The target is a DUF2538 domain-containing protein from Bacillaceae.

Target sequence: MYFISLEHEKNYGILMNYFKNEHQDYLRACYVAAIPKIFNRIDFSEHLNGPFDWYFKKENSKLVYSLNDGEGTNYLVDLGLHFWSGDNPFNLNNALFAWRNNGEYFKVLEQICTI

Starting minibinder sequence: SRPTMRELLGLFLATRGEEQMAVLEELNESFGEMLSAVKRGAASKEQIREALSIMRQAYDEIMAQQ

Backbone model:
Amino acid sequence: MYFISLEHEKNYGILMNYFKNEHQDYLRACYVAAIPKIFNRIDFSEHLNGPFDWYFKKENSKLVYSLNDGEGTNYLVDLGLHFWSGDNPFNLNNALFAWRNNGEYFKVLEQICTI
Amino acid sequence: SRPTMRELLGLFLATRGEEQMAVLEELNESFGEMLSAVKRGAASKEQIREALSIMRQAYDEIMAQQ
Repeated sequence: MYFISLEHEKNYGILMNYFKNEHQDYLRACYVAAIPKIFNRIDFSEHLNGPFDWYFKKENSKLVYSLNDGEGTNYLVDLGLHFWSGDNPFNLNNALFAWRNNGEYFKVLEQICTI
Repeated sequence: SRPTMRELLGLFLATRGEEQMAVLEELNESFGEMLSAVKRGAASKEQIREALSIMRQAYDEIMAQQ
């Protein structure tokens, strides 16, 4: 299984142990949510039903907006949400442009399609 | 009747300017359909790998033109 870093892999272990759910939707969503820039947004002080609960909270609008960081983190989240909820749009054109200097994120796309 | 992703890649590599961007938009729509199929479990491993390879080639061409 491809991970962008040791921290990504460690975070994946944390999320899989937290949710204890090996359903494919959890595997894919946790894989993306484990990416350090995304993982840091998770609030473990609250009860979590899924790895993207923080995204849907009204009070987190500034946090969600900060995903537009020029490195395409917002497109990784869009990708994770596509597999988690099924209705979230994912714009590959914009993702590929934002990821042009970071081939690691394209490898995340490849890996999530094979989970 | 719809062109395959392989055929769209061929057109993309053979065109420039606005026509090339229109072909890329069609290619990305087809890829979005593939992602939907992956979520439903309707895409084979071969279909996934081919689609990803096609998109990587299109992306590499865009970067080469910059």

All structures and binding outcomes here are computed, and none is measured.

Round 1 makes two substitutions in the starting design, the initial template: K to N at position 39 and L to A at position 52. Binder K39, on helix 2, forms a salt bridge with target D25, hydrogen-bonds to the F83 backbone and lies against F83 and G86. Binder L52, on helix 3, rests on target E110.

Set against the template, the variant is predicted to bind far more weakly, and it is dropped. N39 keeps only the packing against target F83, while A52 scarcely reaches F106 and E110. Lost charge pairing and lost bulk may both contribute.

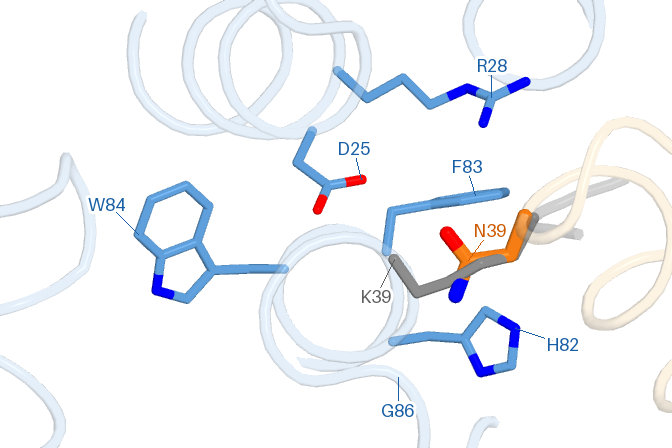
K to N at position 39 is shown near target D25, F83 and G86, with the old side chain gray, the new one orange and target residues blue. The close-ups each come from a single predicted structure, whose polar contacts are dashed; the text follows the consensus of the predictions, so the two can differ.

Round 2 changes I to L at position 48, where helix 3 meets target C113. Benchmarked against the template, the variant ranks far lower for predicted binding, so I48 stays. Leucine still touches C113, but binder V38 loses its contacts with target F83 and C113. Moving the side-chain branch probably disturbs how the two helices sit on this patch.

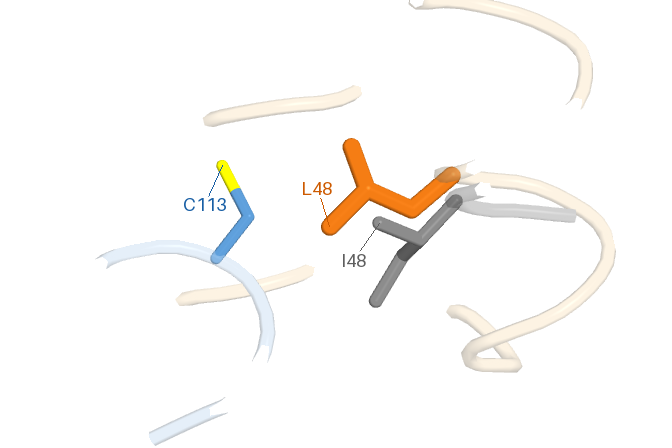
I to L at position 48 is shown beside target C113.

Round 3 changes M to I at position 63, a helix 3 residue lying against target R100. Introducing isoleucine increases the predicted affinity, and this variant becomes the template. I63 keeps the R100 contact, and binder Y59, a turn away, gains packing against target W99 and G103. The stiffer, branched side chain may help seat the tyrosine.

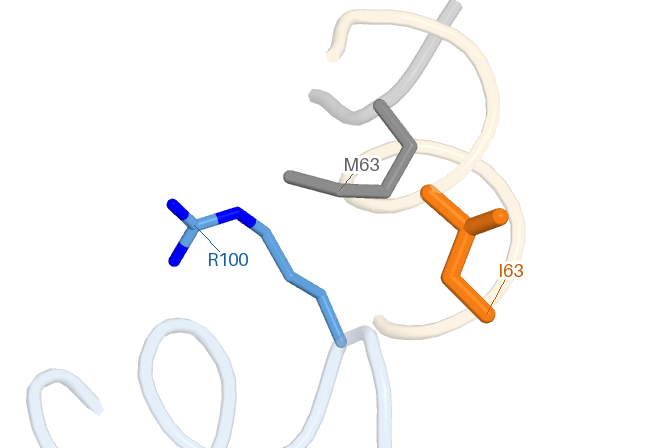
M to I at position 63 is shown beside target R100.

Round 4 changes Q to V at position 66, the binder's C terminus, where glutamine rests on target R100 and hydrogen-bonds to its backbone. The modelled affinity with valine trails that of the template, which is retained. V66 still touches R100, but its side chain cannot form the hydrogen bond, a likely source of the loss.

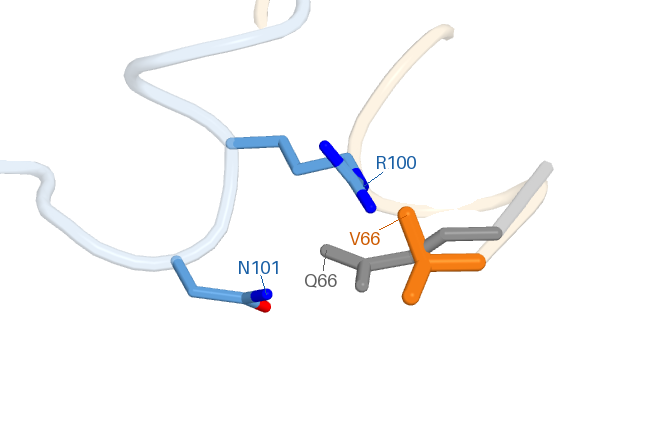
Q to V at position 66 is shown with target R100 and N101.

Round 5 changes R to Q at position 56 on helix 3, where arginine lies along target F106 and forms a salt bridge with E110. Much weaker binding is computed for this substitution, so R56 stays. Glutamine preserves the F106 contact but loses the salt bridge, while binder N28 picks up target N91. The charge pair appears to be the important part of arginine's contribution.

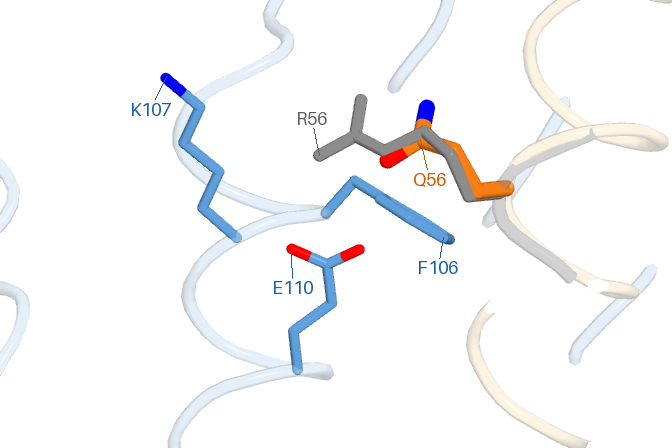
R to Q at position 56 is shown with target F106, K107 and E110.

Round 6 combines Y to W at position 59 with I to E at position 63. Binder Y59 nestles among target L96, W99, R100, G103 and F106 and hydrogen-bonds to the W99 backbone, while I63 touches R100.

The variant is predicted to be affinity-lowering and is set aside. W59 lacks the hydrogen bond and the G103 and F106 contacts, and E63 only grazes R100 despite its complementary charge. Binder M21, L24 and I62 also part from target F97. The larger ring may fit poorly, though either substitution could be responsible.

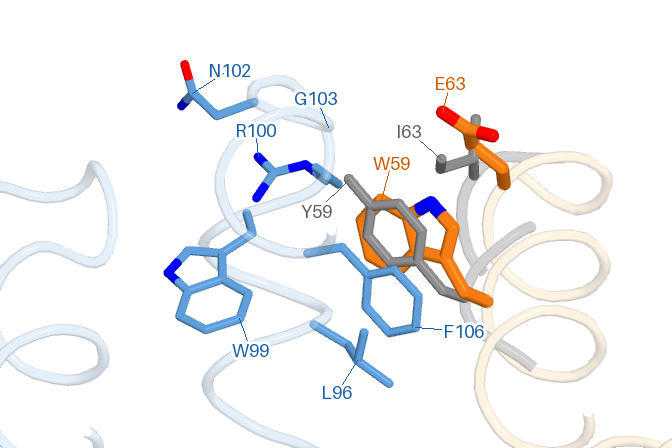
Y to W at position 59 and I to E at position 63 are shown with target L96, W99, R100 and F106.

Round 7 pairs K to N at position 39 with Y to R at position 59, replacing the partner of target D25 and the ring lodged between L96 and F106. Compared with the template, this variant is expected to bind more weakly and is not kept. N39 touches target F83 and hydrogen-bonds to the H82 backbone, without a salt bridge. R59 retains only L96 and F106, and the contacts with target F97 again disappear. A charged group plausibly suits this largely apolar pocket less well than a ring, although its effect is not isolated.

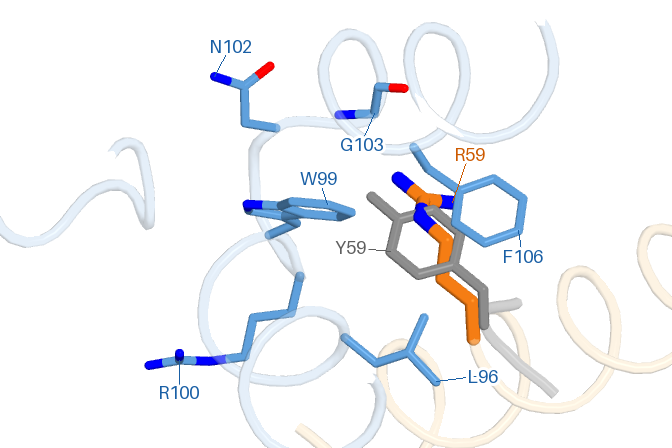
Y to R at position 59 is shown with target L96, W99, R100 and F106.

Round 8 changes V to I at position 38, where helix 2 meets target F83 and C113. Benchmarked against the template, the variant ranks higher for predicted binding and takes its place. I38 has the same partners, so the contacts alone do not explain the gain. Its extra carbon may fill the hydrophobic space more completely.

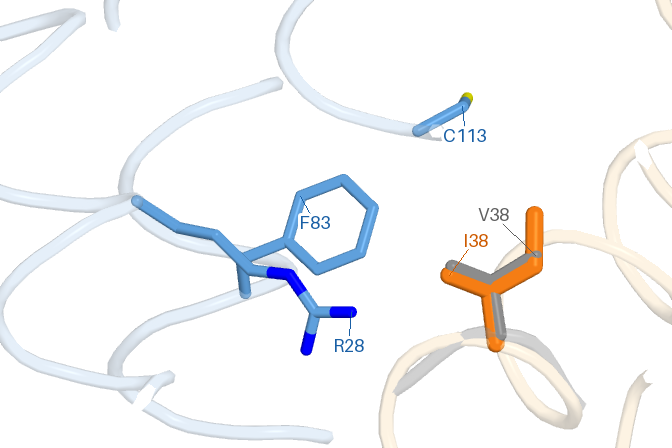
V to I at position 38 is shown with target R28, F83 and C113.

Round 9 changes Y to I at position 59. In the current template, the tyrosine touches target L96, W99, R100 and F106 and hydrogen-bonds to the W99 backbone. Introducing isoleucine greatly decreases the predicted affinity, so Y59 stays. I59 reaches only L96 and F106, although binder M55 gains contact with F106. Hydrophobicity without the ring's reach seems insufficient.

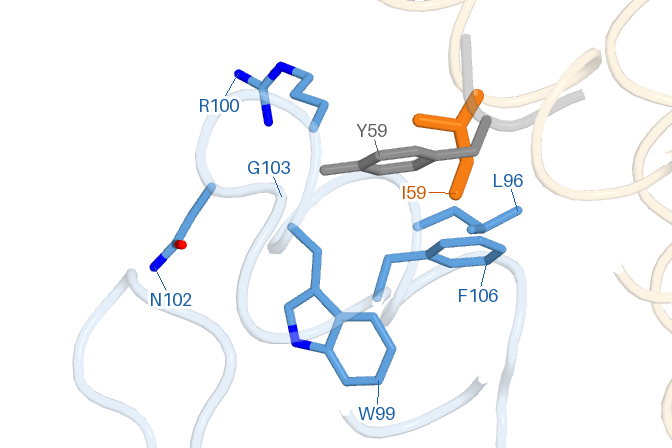
Y to I at position 59 is shown with target L96, W99, R100 and F106.

Round 10 changes Y to V at position 59, replacing the same ring and its bond to target W99. The computed affinity with valine falls far behind that of the template, which stands. V59 touches only target L96, while binder L24 loses target F97 and binder I62 loses L96. An underfilled pocket probably loosens the neighbouring packing.

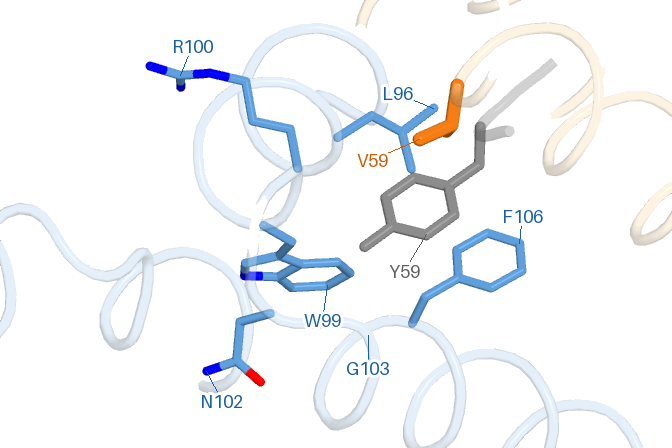
Y to V at position 59 is shown with target L96, W99 and F106.

Round 11 combines K to L at position 39 with Y to M at position 59. The lysine pairs with target D25 beside F83 and G86, and the tyrosine occupies the pocket at W99. Far weaker binding is computed for the pair, and neither is kept. Both new side chains preserve their predecessors' packing partners, and binder M55 gains target F106, but the salt bridge and the W99 hydrogen bond vanish. Touching the same residues apparently cannot replace some combination of charge, hydrogen bonding and aromatic shape.

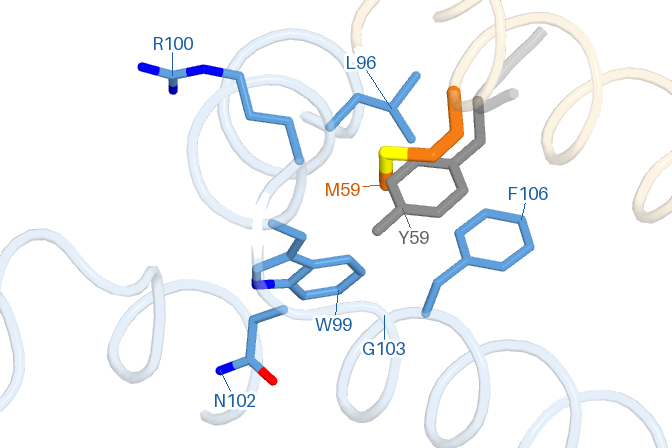
Y to M at position 59 is shown with target L96, W99, R100 and F106.

Round 12 combines F to L at position 31 with L to Y at position 52. Binder F31, on helix 2, contacts target L92 and L109, while L52 lies against target E110 and C113.

The variant is classed as strongly affinity-lowering in the prediction and is discarded. L31 loses L109, Y52 hydrogen-bonds to E110 but leaves C113, and binder L35 parts from target F83. New contacts from binder M55 and Q66 do not make up the difference. Disrupted hydrophobic packing is a likely cause, from either substitution or both.

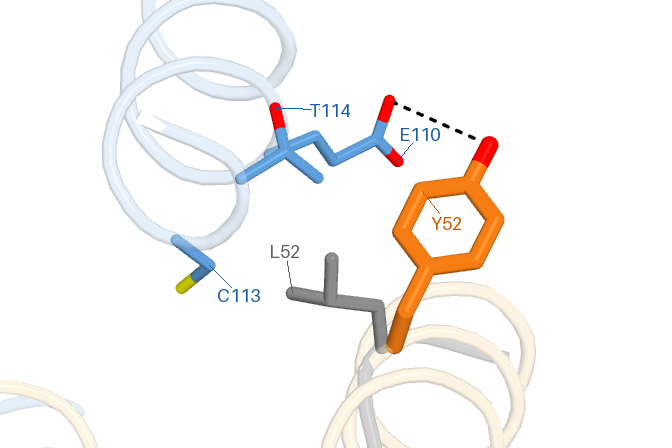
L to Y at position 52 is shown with target E110, C113 and T114.

Round 13 pairs A to S at position 37, a helix 2 site with no lasting target contact, with Y to F at position 59, where tyrosine bonds to the target W99 backbone. Variant and template are predicted to bind about equally, and the template stays. S37 also makes no lasting contact. F59 loses the hydrogen bond but keeps the ring's packing and adds target G103, while binder M55 and I62 gain target F106 and R100, respectively. This suggests that the ring matters more than its hydroxyl.

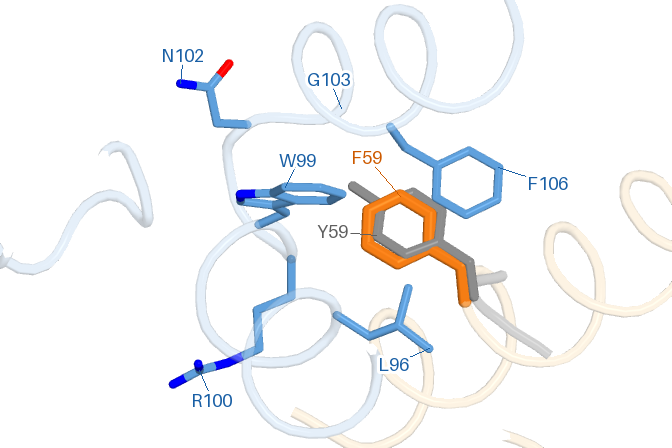
Y to F at position 59 is shown with target L96, W99, G103 and F106.

Round 14 changes L to K at position 52, next to target E110 and C113. Benchmarked against the template, the variant ranks about equally for predicted binding and is not adopted. K52 keeps both partners and adds T114, without a salt bridge to E110. Elsewhere, hydrogen bonds around target L92 and N93 rearrange, and binder F31 loses target L109. Lysine's long aliphatic stem probably stands in for leucine.

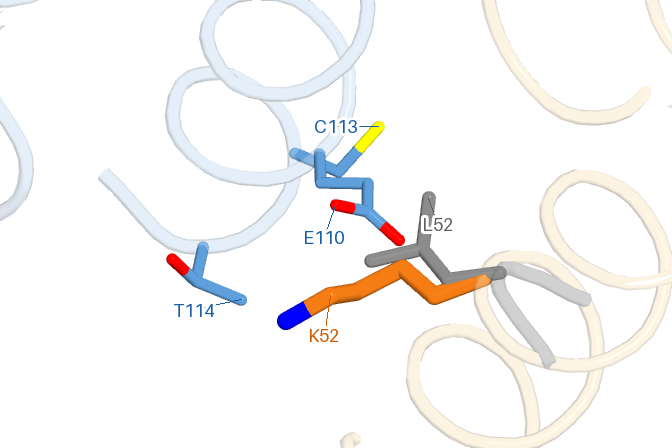
L to K at position 52 is shown with target E110, C113 and T114.

Round 15 combines N to G at position 28 with I to K at position 63. Binder N28, on helix 2, touches target L92 and N93 and hydrogen-bonds to the latter, while I63 rests on R100. Introducing both leaves the predicted affinity about unchanged, and the template stands. G28 hardly meets the target, K63 still lies against R100, binder M55 gains target F106, and Y59 bonds to the target G103 backbone. The asparagine's contacts may be dispensable, or offset by these gains.

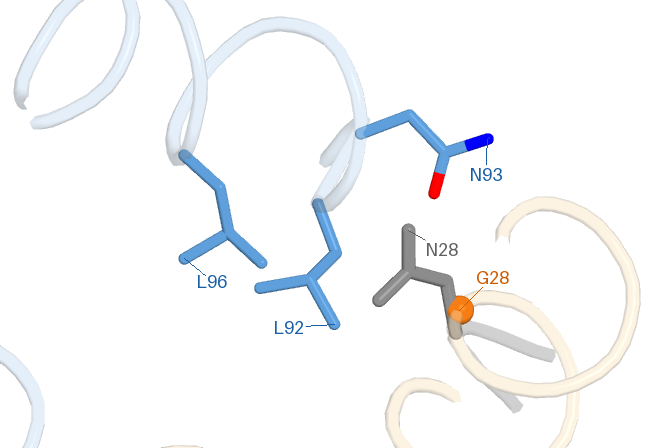
N to G at position 28 is shown with target L92, N93 and L96.

Round 16 changes I to Q at position 63, again at the contact with target R100. The modelled affinity with glutamine roughly equals that of the template, so I63 remains. Q63 lies against R100 and hydrogen-bonds to its backbone, and binder Y59 bonds to the target G103 backbone. These bonds may only repay the cost of displacing water.

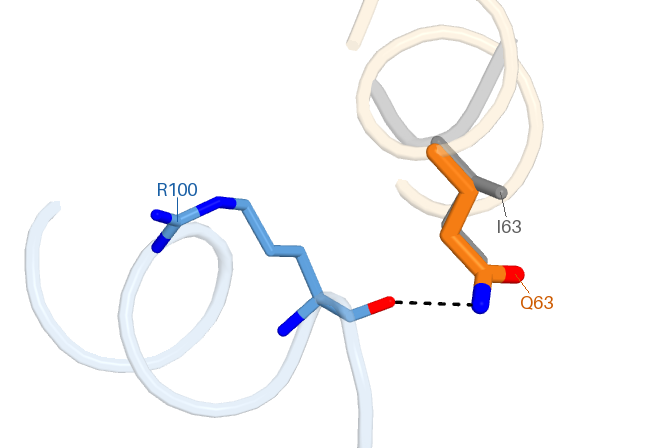
I to Q at position 63 is shown beside target R100.

Round 17 pairs N to G at position 28 with M to V at position 55. Binder N28 contacts target L92 and N93, and M55, on helix 3, touches L92.

Tighter binding is computed for this variant, which becomes the template. G28 again only brushes the target, but V55 engages L92, L96 and F106, and binder F31 gains target F90. A compact valine may let the helices settle closer to this hydrophobic surface, perhaps helped by the room glycine leaves. Neither substitution is tested alone, so the gain belongs to the pair.

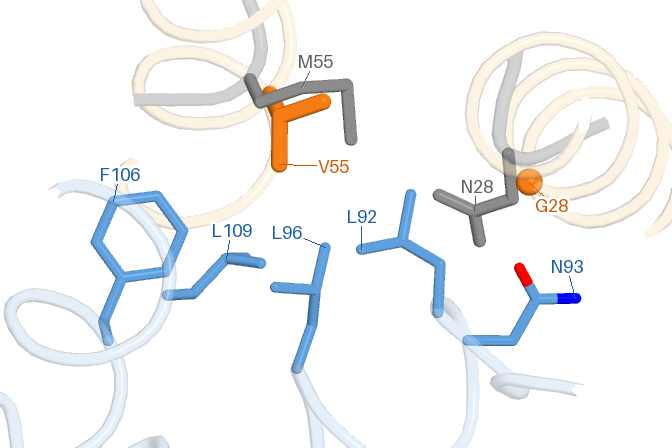
M to V at position 55 and N to G at position 28 are shown with target L92, N93, L96 and F106.

Round 18 changes E to K at position 25, a helix 2 residue that only skims target N93. The variant is predicted to be roughly affinity-preserving and is not carried forward. K25 has no persistent target contact, so this site probably lies too far out for the charge reversal to matter.

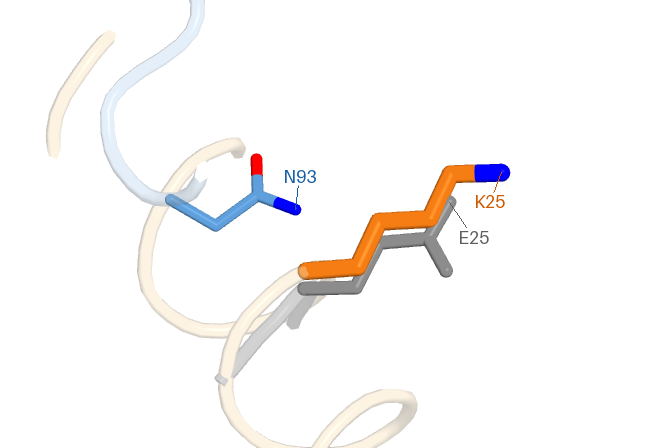
E to K at position 25 is shown near target N93.

Round 19 combines K to N at position 39 with I to D at position 63. Binder K39 pairs with target D25 and both touches F83 and bonds to its backbone, while I63 rests on R100. Set against the template, the variant is expected to bind about as well, and the template stays. N39 keeps the F83 packing and hydrogen-bonds to target D87 and the H82 backbone. D63 bonds to the target N101 backbone, while binder Q66 loses its bond to R100. The new hydrogen bonds may compensate for the missing salt bridge.

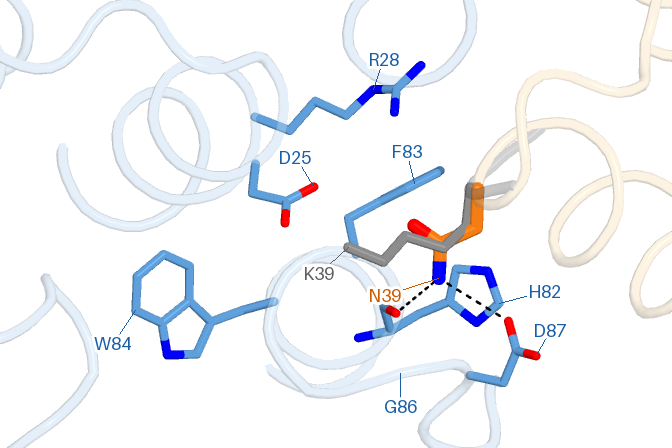
K to N at position 39 is shown with target D25, H82, F83 and D87.

The best design overall is the template from round 17, predicted to bind far better than the start. It carries N to G at position 28, V to I at position 38, M to V at position 55 and M to I at position 63.

Final sequence: SRPTMRELLGLFLATRGEEQMAVLEELGESFGEMLSAIKRGAASKEQIREALSIVRQAYDEIIAQQ

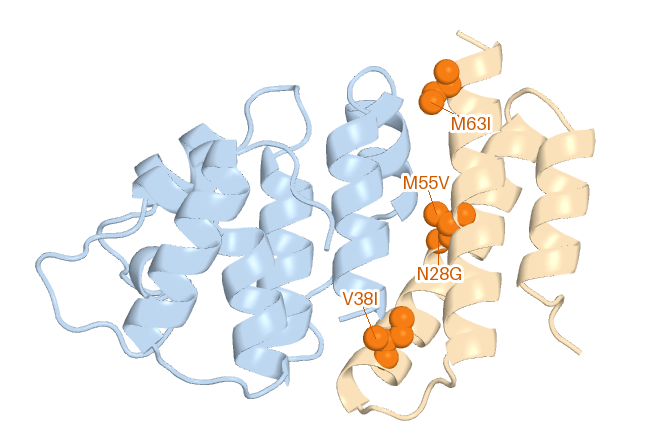
The final complex is shown with the target pale blue, the binder pale orange and the side chains that differ from the start as orange spheres.

Against this target, the predictions favor a closely fitted hydrophobic face on binder helices 2 and 3. Binder F31, L35, I38 and I48 cover target F83, F90, L92, L109 and C113, with isoleucine preferred over valine at 38 and over leucine at 48. Valine at 55, together with glycine at 28, suits the surface around target L92, L96 and F106. Position 59 does best with tyrosine or phenylalanine, and position 52 with the aliphatic reach of leucine or lysine.

Around that core, the predictions favor arginine at 56 for target E110 and a hydrogen-bonding glutamine at 66. Lysine at 39 pairs with target D25, though asparagine is tolerated in one combination. Isoleucine outranks methionine at 63, where several polar residues are also accommodated, and positions 25 and 37 appear permissive. The changes to avoid are small aliphatic residues at 59, loss of the charge at 56, leucine at 48 and valine at 66. Other replacements at 59, leucine at 31 or 39, and alanine or tyrosine at 52 also warrant caution, though they fare poorly only in tests of paired substitutions.